# A nanobody on the surface of a bacterial DUF1697 domain protein

What does this binder have to cover? The target, a DUF1697 domain-containing protein from bacteria, offers a mixed surface: a nonpolar patch with aromatic rings, bordered by loops and by helices that carry positive charge. The binder is a nanobody, a single antibody domain that reaches its target mainly through loops called CDRs. Everything said here about structure and binding is a computer prediction; none of it has been tested at the bench.

Target sequence: MARLFAFLRAINVGGHTVSMGRLQQVCTQLGCAGAETFLASGNVIFTSRSAGGAALEKRLATGLEAALGFPVDVFLRTPAELAALAGPHPFSAADEAEAHALFVGLLHAAPAAAAVDRIMTLRSATDDFHLRGRELWWLRRTQESAGKLVNGTFEKALGASATFRNVTTLRRLAARYGVGGA

Starting binder sequence: EVQLQASGGGLVQAGGSLRLSCAASGRVSSSDVFAWFRQAPGKEREFVTAIYGGGGGTSYTDSVKGRFTISRDNAKNTVYLEMNSLKPEDTAVYYCATRSAGFPGIDFEPGNFSYWGQGTQVTVSS

Backbone model:
């Protein structure tokens, strides 16, 4: 049995409200053993015989949509993957210290070169990006971006779904579950 | 550019009630997300509650659920926090904050919010 971290897209956004208790119940009914929620942003932690992967992501997304009545996308990470997210990032420590925030866009798969190129066109004096593996790292330097950076902007450029988390949330989650040698 | 002004704090006995207000001005949309955070002495600023625009619902941290109610009046660009059954552990400076509806970071971390009001002190005596 291994622990998995599920990051859900579309929970409590755009009129799709789900209590964390209901989310826990639905995940348990879908076979997510020992399901727990972390904060109110659609983070679910459970144990599984599976090491994760796209098939499990798809199965959970299908089950969640059926139970909740609206599309929900699921992005799974292993403990080792979460440790990497909570560890060194592609920007400098000085960049992070001076920034308004640092976000991670979680993807299902590493983007193609064309998608990377499209993301890089979104760079400006206020926002910088790195793609590494199946993560879109987003450094937000100021409290307002020079352009309109909404979820649809990123997903259009990627040609794929993404869900975003503040790196602080990922670090809190890693610490909560003893991940990454903290 | 958004300016937020929080008010309504004060001293109250345990079990009492207060109503906080957060008046927004500037480039404010009825679809924007508003949140209340609080910071007790010696602690980090923590999420309390949020209200989504367009009837998108509310979210509450567990410790205030059933006691606190967030609401909004879009005509006045004002968000309210009704606090009932107050406890000494609710003592804190309360801050309102906002972010755009389409902002990709869905967490309730302080860095997910672009604009912040001045705090208003709530003190609950035992």
């Amino acid at each position: 049995m291994a622990r998995l971290f599920a990051f859900l897209r579309a929970i409590n956004v755009g009129g799709h409200t789900v209590s964390m208790g209901r989310l826990q119940q639905v995940c348990t009914q879908l076979g997510c053993a020992g399901a727990e929620t972390f904060l109110a942003s659609g983070n679910v932690i459970f144990t599984s015989r599976s090491a994760g992967g796209a098939a499990l992501e798809k199965r959970l997304a299908t089950g969640l949509e059926a139970a909740l009545g609206f599309p929900v996308d699921v992005f799974l990470r292993t403990p080792a993957e979460l440790a990497a997210l909570a560890g060194p990032h592609p920007f400098s420590a000085a960049d992070e210290a001076e920034a308004h925030a640092l976000f991670v866009g979680l993807l299902h798969a590493a983007p193609a070169a064309a998608a990377v190129d499209r993301i890089m066109t979104l760079r400006s004096a206020t926002d910088d990006f790195h793609l590494r593996g199946r993560e879109l790292w987003w450094l937000r330097r100021t409290q307002e971006s020079a352009g309109k950076l909404v979820n649809g902007t990123f997903e259009k450029a990627l040609g794929a779904s993404a869900t975003f988390r503040n790196v602080t949330t990922l670090r809190r989650l890693a610490a909560r579950y003893g991940v990454g040698g903290a | 550019e958004v300016q937020l002004q929080a008010s309504g704090g004060g001293l109250v006995q345990a079990g009492g009630s207060l109503r906080l207000s957060c008046a927004a001005s500037g480039r404010v949309s009825s679809s924007d997300v508003f949140a209340w955070f609080r910071q007790a002495p010696g602690k980090e600023r923590e999420f309390v509650t949020a209200i989504y625009g367009g009837g998108g619902g509310t979210s509450y941290t567990d410790s205030v659920k059933g006691r606190f109610t967030i609401s909004r009046d879009n005509a006045k660009n004002t968000v309210y926090l009704e606090m009932n059954s107050l406890k000494p552990e609710d003592t804190a400076v309360y801050y309102c904050a906002t972010r755009s509806a389409g902002f990709p970071g869905i967490d309730f971390e302080p860095g997910n919010f672009s604009y912040w009001g001045q705090g208003t002190q709530v003190t609950v005596s035992s």

Binder residues are counted straight along the chain, not by an antibody numbering scheme. Where does the starting design make contact? Mostly through CDR3. There, the binder's F103 lies against the target's F103, W138 and R140, while P104 sits among W138, L149, V150, N151, F154 and F164. Further along the loop, D107 and E109 form salt bridges with the target's R165 and R172. CDR2 adds lighter contacts near N12 and T17, and E44 in the framework also pairs with R172.

1. Suppose P104 in CDR3 becomes arginine, P104R. Does the interface accept it? The substitution is predicted to be very harmful, and the starting design remains the running best. The proline rests among six target residues, most of them nonpolar. For the mutant, the model finds no placement it can trust, so there are no new contacts to read. A likely reason is that a long, charged side chain suits such greasy surroundings poorly.

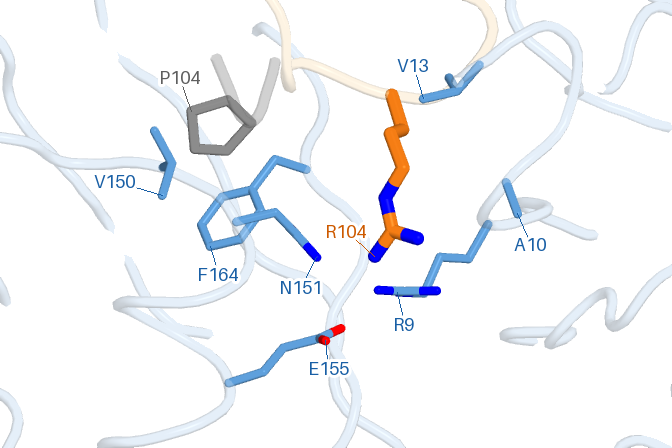
Close-up of P104R laid onto the earlier design's pose, old side chain gray and new one orange, with target residues including V150, N151 and F164 in blue. Only one of the repeated predictions is pictured each time, with dashes for its possible hydrogen bonds; the description keeps to bonds found in a majority of the models.

2. What if the neighboring CDR3 residue trades its ring for a branched chain, F103I? This mutant underperforms the running best by a wide margin in silico, so the phenylalanine stays. That residue lies against the target's own F103, along with W138 and R140. With isoleucine, the predicted pose is too uncertain to interpret. Isoleucine is nonpolar too, so the missing ingredient may be the flat aromatic ring, which suits aromatic neighbors.

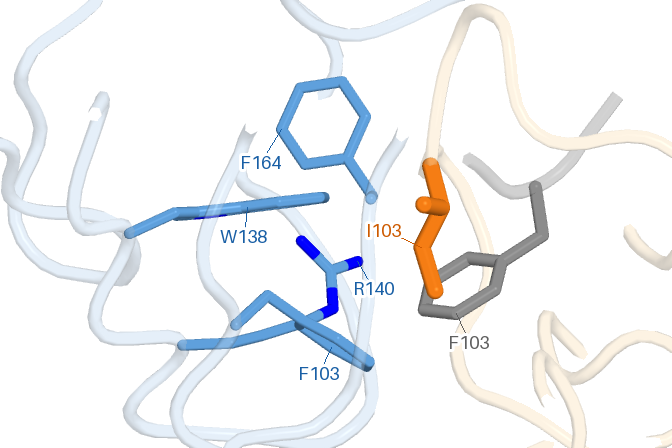
Close-up of F103I, with target residues F103, W138, R140 and F164.

3. Now move to CDR2, where Y52 becomes histidine, Y52H. Does a smaller, more polar ring help or hurt? The predicted effect is positive, and this mutant becomes the running best. Yet the contacts do not say why: the tyrosine lies against the target's N12 and hydrogen-bonds to its backbone, whereas the histidine shows no lasting contact in this model. The gain is best left unexplained.

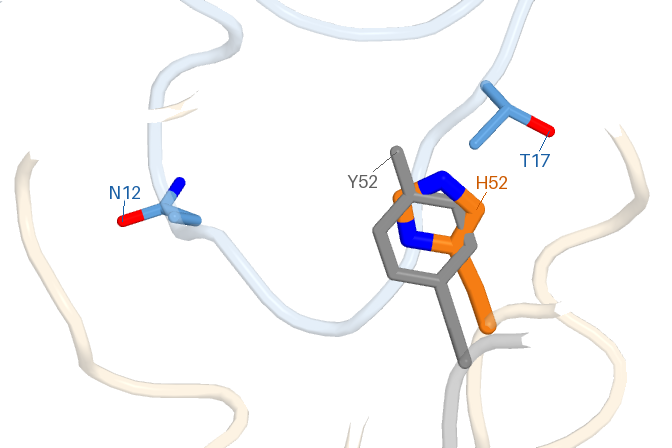
Close-up of Y52H, with target residues N12 and T17.

4. Two CDR3 substitutions arrive together: I106E and G111S. What do they do as a pair? The mutant outperforms the running best in silico and takes its place. I106 lies against S41 and R165; E106 instead rests on R9, hydrogen-bonds to the backbone of A10, and shares a backbone-to-backbone bond with F164. S111 keeps the glycine's backbone bond to H100, and adds packing there and a hydrogen bond to N166. Glutamate's negative charge probably suits the positive R9, but this mutant alone cannot divide the credit.

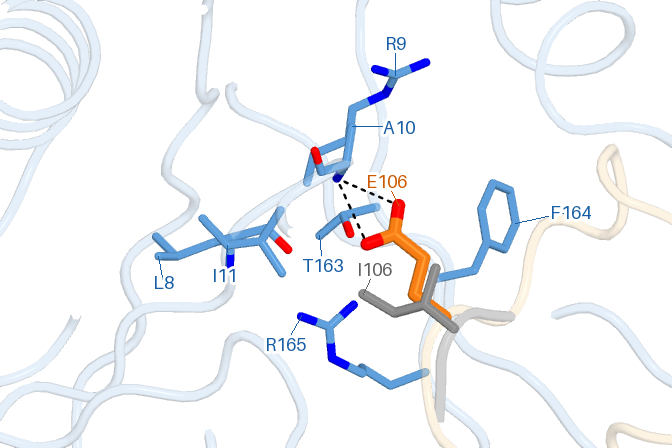
Close-up of I106E, with target residues including R9, A10, F164 and R165.

5. Next door, what happens if D107 loses its side chain altogether, D107G? The substitution is expected to hurt badly, so the running best stands. In that design, D107 touches R165, N166 and T169, with hydrogen bonds to T169 and the backbone of N166. Glycine merely grazes S41. E106 gains contact with R165, but H52 loses a hydrogen bond to the backbone of N12 that the running best has by now. The simplest inference is that glycine has no side chain with which to replace the aspartate's contacts.

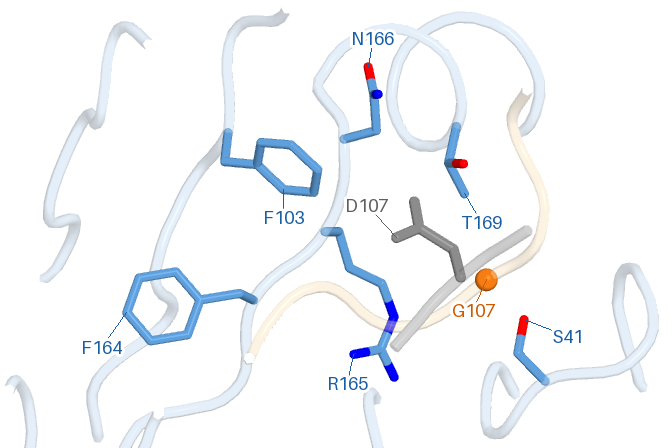
Close-up of D107G, with target residues including S41, R165, N166 and T169.

6. Back at P104, could a large aromatic side chain fill the space better, P104W? In silico it underperforms by a wide margin, and the proline is kept. W104 lies against F103, W138 and R140, giving up L149, V150, N151, F154 and F164. Those three contacts are the ones the binder's F103 already uses, and F103 loses its hold on R140. E106 gains a backbone hydrogen bond to S41, which does not make up for it. Tryptophan is probably too bulky for the proline's place.

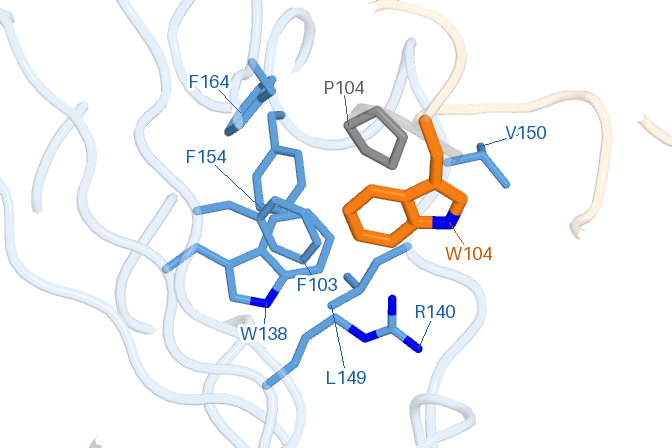
Close-up of P104W, with target residues including F103, W138, L149, V150 and F154.

7. What if E106 becomes tryptophan while S114, also in CDR3, becomes alanine: E106W with S114A? Together they are predicted to be very harmful, and neither is carried forward. W106 still rests on R9 and A10, but both of the glutamate's hydrogen bonds, to A10 and F164, disappear. A114 keeps the backbone bond to Q143 that S114 makes, while P104 loses L149. The bulky, uncharged tryptophan may be a poor substitute for glutamate beside R9, though the pair cannot show which change does the damage.

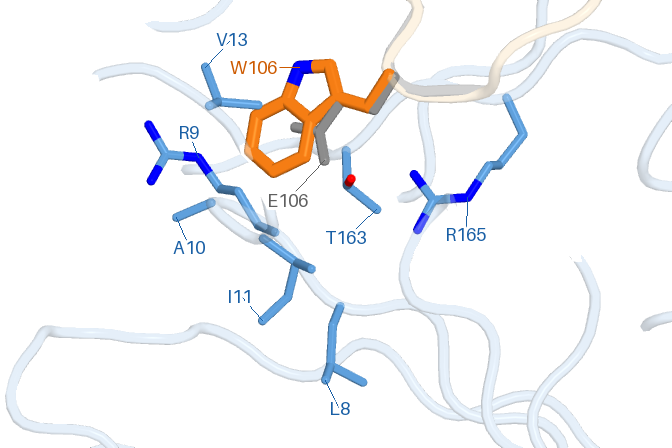
Close-up of E106W, with target residues including R9, A10, V13 and R165.

8. Is a small nonpolar residue enough at position 104, P104V? The predicted effect is strongly negative, and the running best keeps its proline. This is a puzzle, because V104 still touches W138, V150, N151, F154 and F164. Only L149 drops away, along with the backbone-to-backbone bond between G102 and N151. Valine lacks proline's rigid ring, which may matter to the loop, but the contacts only partly explain so large a fall.

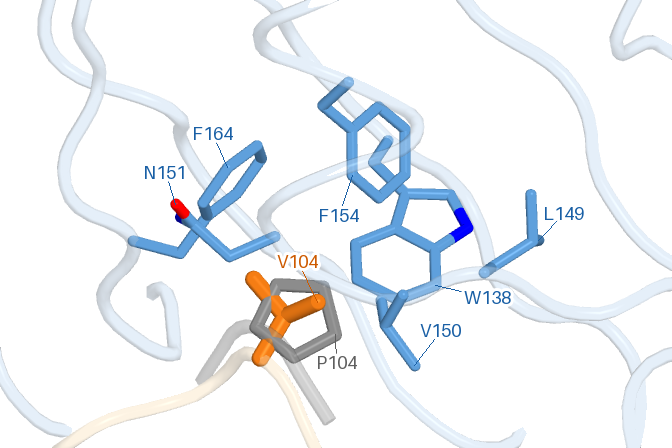
Close-up of P104V, with target residues W138, L149, V150, N151, F154 and F164.

9. Consider a pair split between two loops: G55S in CDR2 and F113Y in CDR3. Do two such modest changes matter? This mutant falls far behind the running best in silico, and both substitutions are dropped. Beforehand, G55 only brushes G15 and F113 only brushes Q143. Afterward, the model offers no dependable arrangement at all. Such light contacts do not account for the loss, and nothing here separates the two.

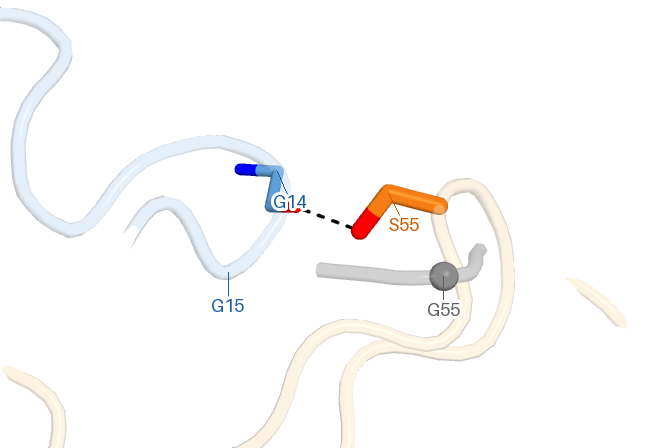
Close-up of G55S, with target residues G14 and G15.

10. G54 also lies in CDR2. Does a polar side chain there change anything, G54N? It is predicted to be harmless, level with the running best, which is left as it is. The glycine lightly meets G14 and G15; the asparagine lightly meets G15. With so little contact on either side, the position probably has room for a modest polar group.

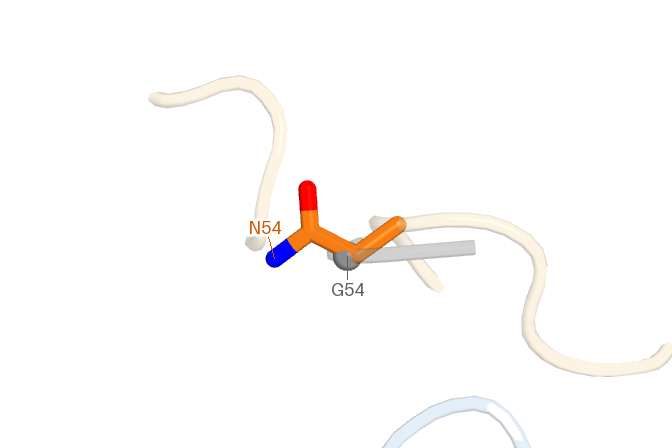
Close-up of G54N, where no target residue is close enough to be drawn.

11. What if two neighboring acids in CDR3 lose their charge or reverse it, E106Q with D107R? The pair is expected to hurt severely, and the running best retains both acids. E106 rests on R9 and bonds to A10 and F164, while D107 serves R165, N166 and T169. The mutant gives no reliable pose from which to read replacements. Losing negative charge near R9 and R165 is a plausible cause, though the two effects remain entangled.

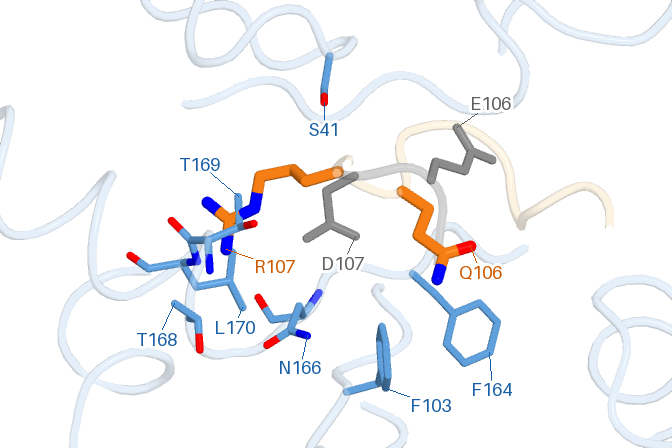
Close-up of D107R and E106Q laid onto the earlier design's pose, with target residues including S41, N166, T168 and T169.

12. Try another pair across the two loops: G55R in CDR2 and Y115L at the end of CDR3. What is the verdict? The mutant performs about as well as the running best in silico, so nothing is carried forward. R55 finds no lasting partner, where G55 only skimmed G15. Y115 had packed against E144 and hydrogen-bonded to it; L115 just skims Q143. The tyrosine's polar contact therefore seems to count for little, unless the two changes offset each other.

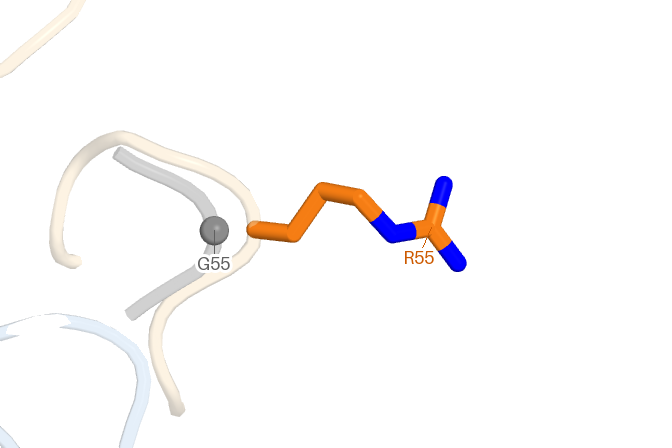
Close-up of G55R, where no target residue is close enough to be drawn.

13. Can the CDR2 glycines take on real bulk, G56I with G57K? Together they are predicted to be very harmful, and both glycines remain. G56 lightly touches G15 and T17, and G57 touches N12, H16 and T17. I56 only brushes H16, while K57 settles against N12. Meanwhile H52 loses both its packing and its hydrogen bond at N12. The larger side chains probably crowd this stretch, but the share of each is unknown.

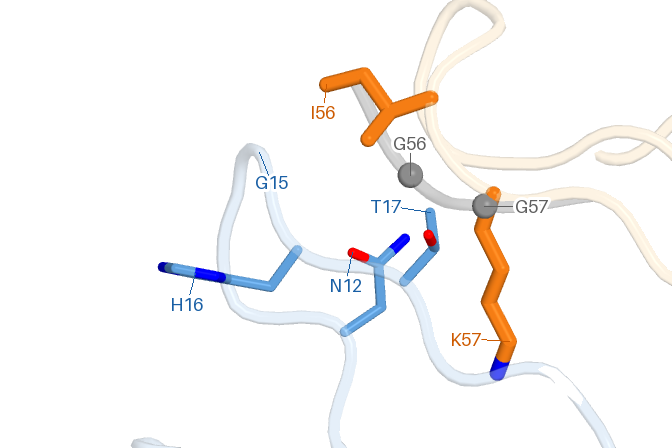
Close-up of G57K and G56I, with target residues N12, G15, H16 and T17.

14. If D107 needs its acid, will a slightly longer acid do, D107E? No: this mutant underperforms by a wide margin in silico, and the aspartate stays. Curiously, E107 keeps every listed contact, with R165, N166 and T169. The changes appear next door. E106 gains V13 but loses its backbone bond with F164, and E109 lets go of N166 and T168. The extra length may push the neighbors out of place.

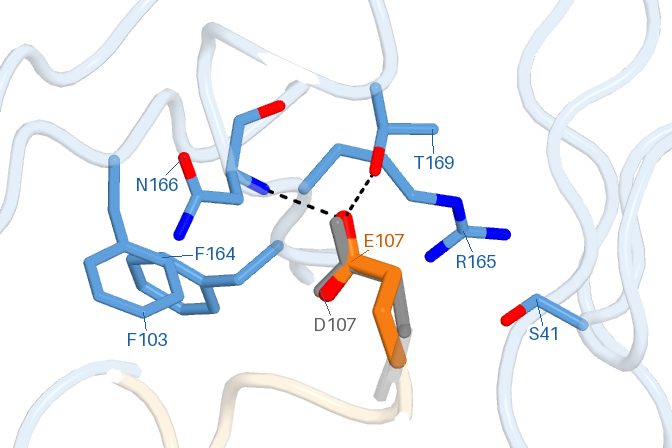
Close-up of D107E, with target residues including S41, R165, N166 and T169.

15. What about aromatic rings at two CDR3 positions at once, P104H and E106Y? The predicted effect is strongly negative, and the running best is unchanged. P104 gives up its mostly nonpolar setting, and E106 its contacts with R9, A10 and F164. No trustworthy pose replaces them. Tyrosine lacks glutamate's negative charge, which may count near R9, but the mutant cannot tell one loss from the other.

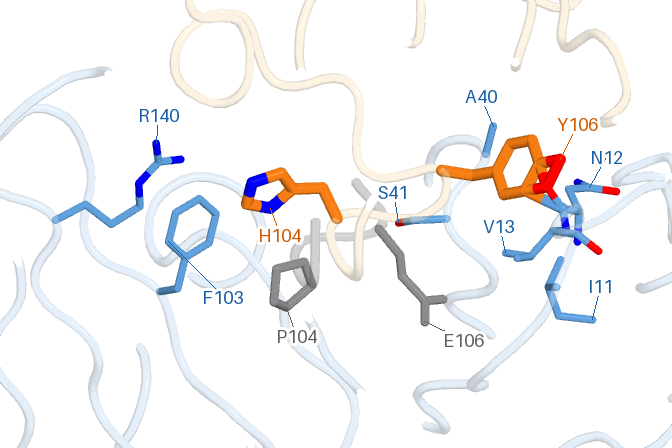
Close-up of P104H and E106Y, with target residues including N12, V13, A40, S41 and F103.

16. S100, early in CDR3, has no lasting contact with the target. What could a large aromatic residue do there, S100Y? The substitution is expected to help, and it joins the running best. Y100 lies against K148, L149 and V150, and hydrogen-bonds to the backbone of L149. Elsewhere, F47 in the framework reaches A40 and E109 reaches T169. A plausible reason is that tyrosine offers both a broad ring and a polar group where serine reached nothing.

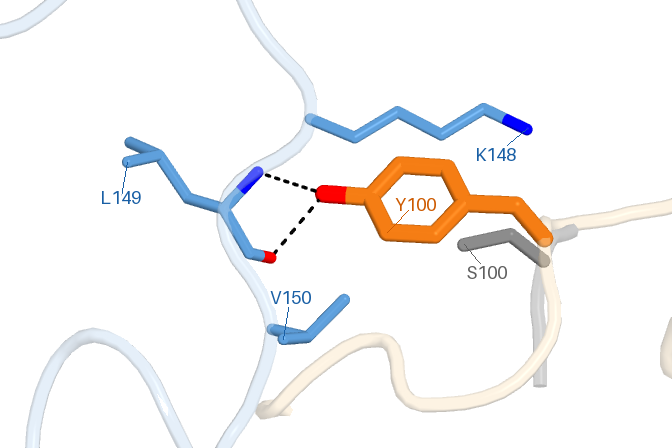
Close-up of S100Y, with target residues K148, L149 and V150.

17. G111S entered alongside I106E. What happens if it is reversed, S111G? The reversal is predicted to be harmless, and the running best keeps its serine. S111 packs against H100 and hydrogen-bonds to N166; G111 loses both but retains the backbone bond to H100. The serine's extra contacts therefore seem to add little in this design. That shifts more of the earlier pair's credit toward E106, though the background has changed since then.

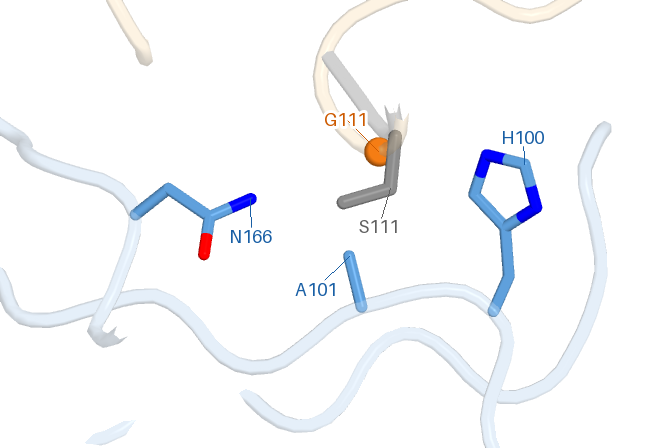
Close-up of S111G, with target residues H100, A101 and N166.

18. F113 in CDR3 only brushes H100. Can it become histidine, F113H? The substitution is predicted to be very harmful, and the phenylalanine is retained. H113 has no lasting contact, and the whole pose shifts. G56 gains a backbone-to-backbone bond with G15 and F108 gains S41, but F47 loses A40 and H52 loses its packing and hydrogen bond at N12. The lost brush with H100 is too slight to explain this. Perhaps the nonpolar ring supports the loop from within.

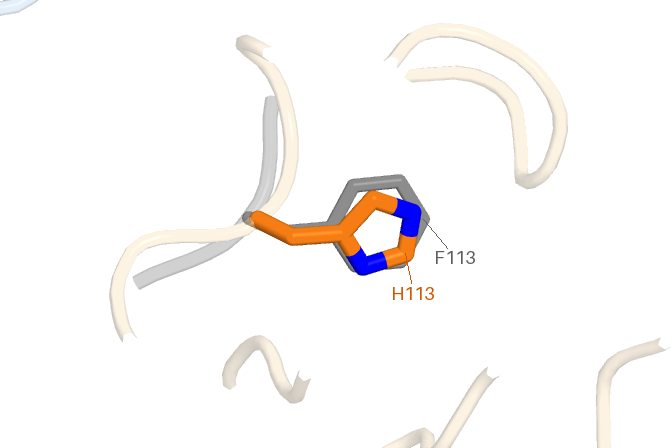
Close-up of F113H, where no target residue is close enough to be drawn.

So which design finishes as the overall best? It is the starting nanobody with Y52H, S100Y, I106E and G111S, and it is predicted to outperform the start by a wide margin.

Final binder sequence: EVQLQASGGGLVQAGGSLRLSCAASGRVSSSDVFAWFRQAPGKEREFVTAIHGGGGGTSYTDSVKGRFTISRDNAKNTVYLEMNSLKPEDTAVYYCATRYAGFPGEDFEPSNFSYWGQGTQVTVSS

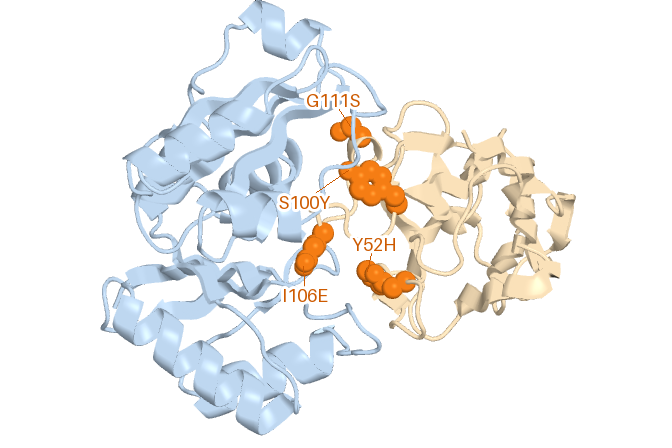
The whole final complex, target pale blue and binder pale orange, with the side chains that differ from the start shown as orange spheres.

What, then, does this target want from a binder? The predictions favor a CDR3 that carries most of the interface. Its center calls for an aromatic ring at 103, beside the target's F103 and W138, and proline at 104: arginine, tryptophan and valine each hurt there alone, and histidine failed within a pair. At 100, tyrosine makes good use of the surface around L149.

Acidic side chains suit the neighboring positive patch. Position 107 favors aspartate specifically, since even glutamate hurts. Position 106 appears to favor glutamate near R9, although every substitution there came with a partner. E109 and E44 both pair with R172 in the final model, but neither was varied, so their importance is untested.

Phenylalanine at 113 is worth keeping despite its faint contact: histidine hurt alone, and tyrosine did so alongside G55S. Position 111 accepts serine or glycine. Y115 may be expendable, on the evidence of one paired mutant.

In CDR2, histidine is favored over tyrosine at 52, and 54 tolerates asparagine. Arginine at 55 was harmless in its pair, while serine there remains unresolved. Small residues look safest at 56 and 57, where bulk was tested only in both places together. Above all, the predictions advise against bulk or positive charge at the proline, against altering the aspartate, and against judging a residue by its contacts alone.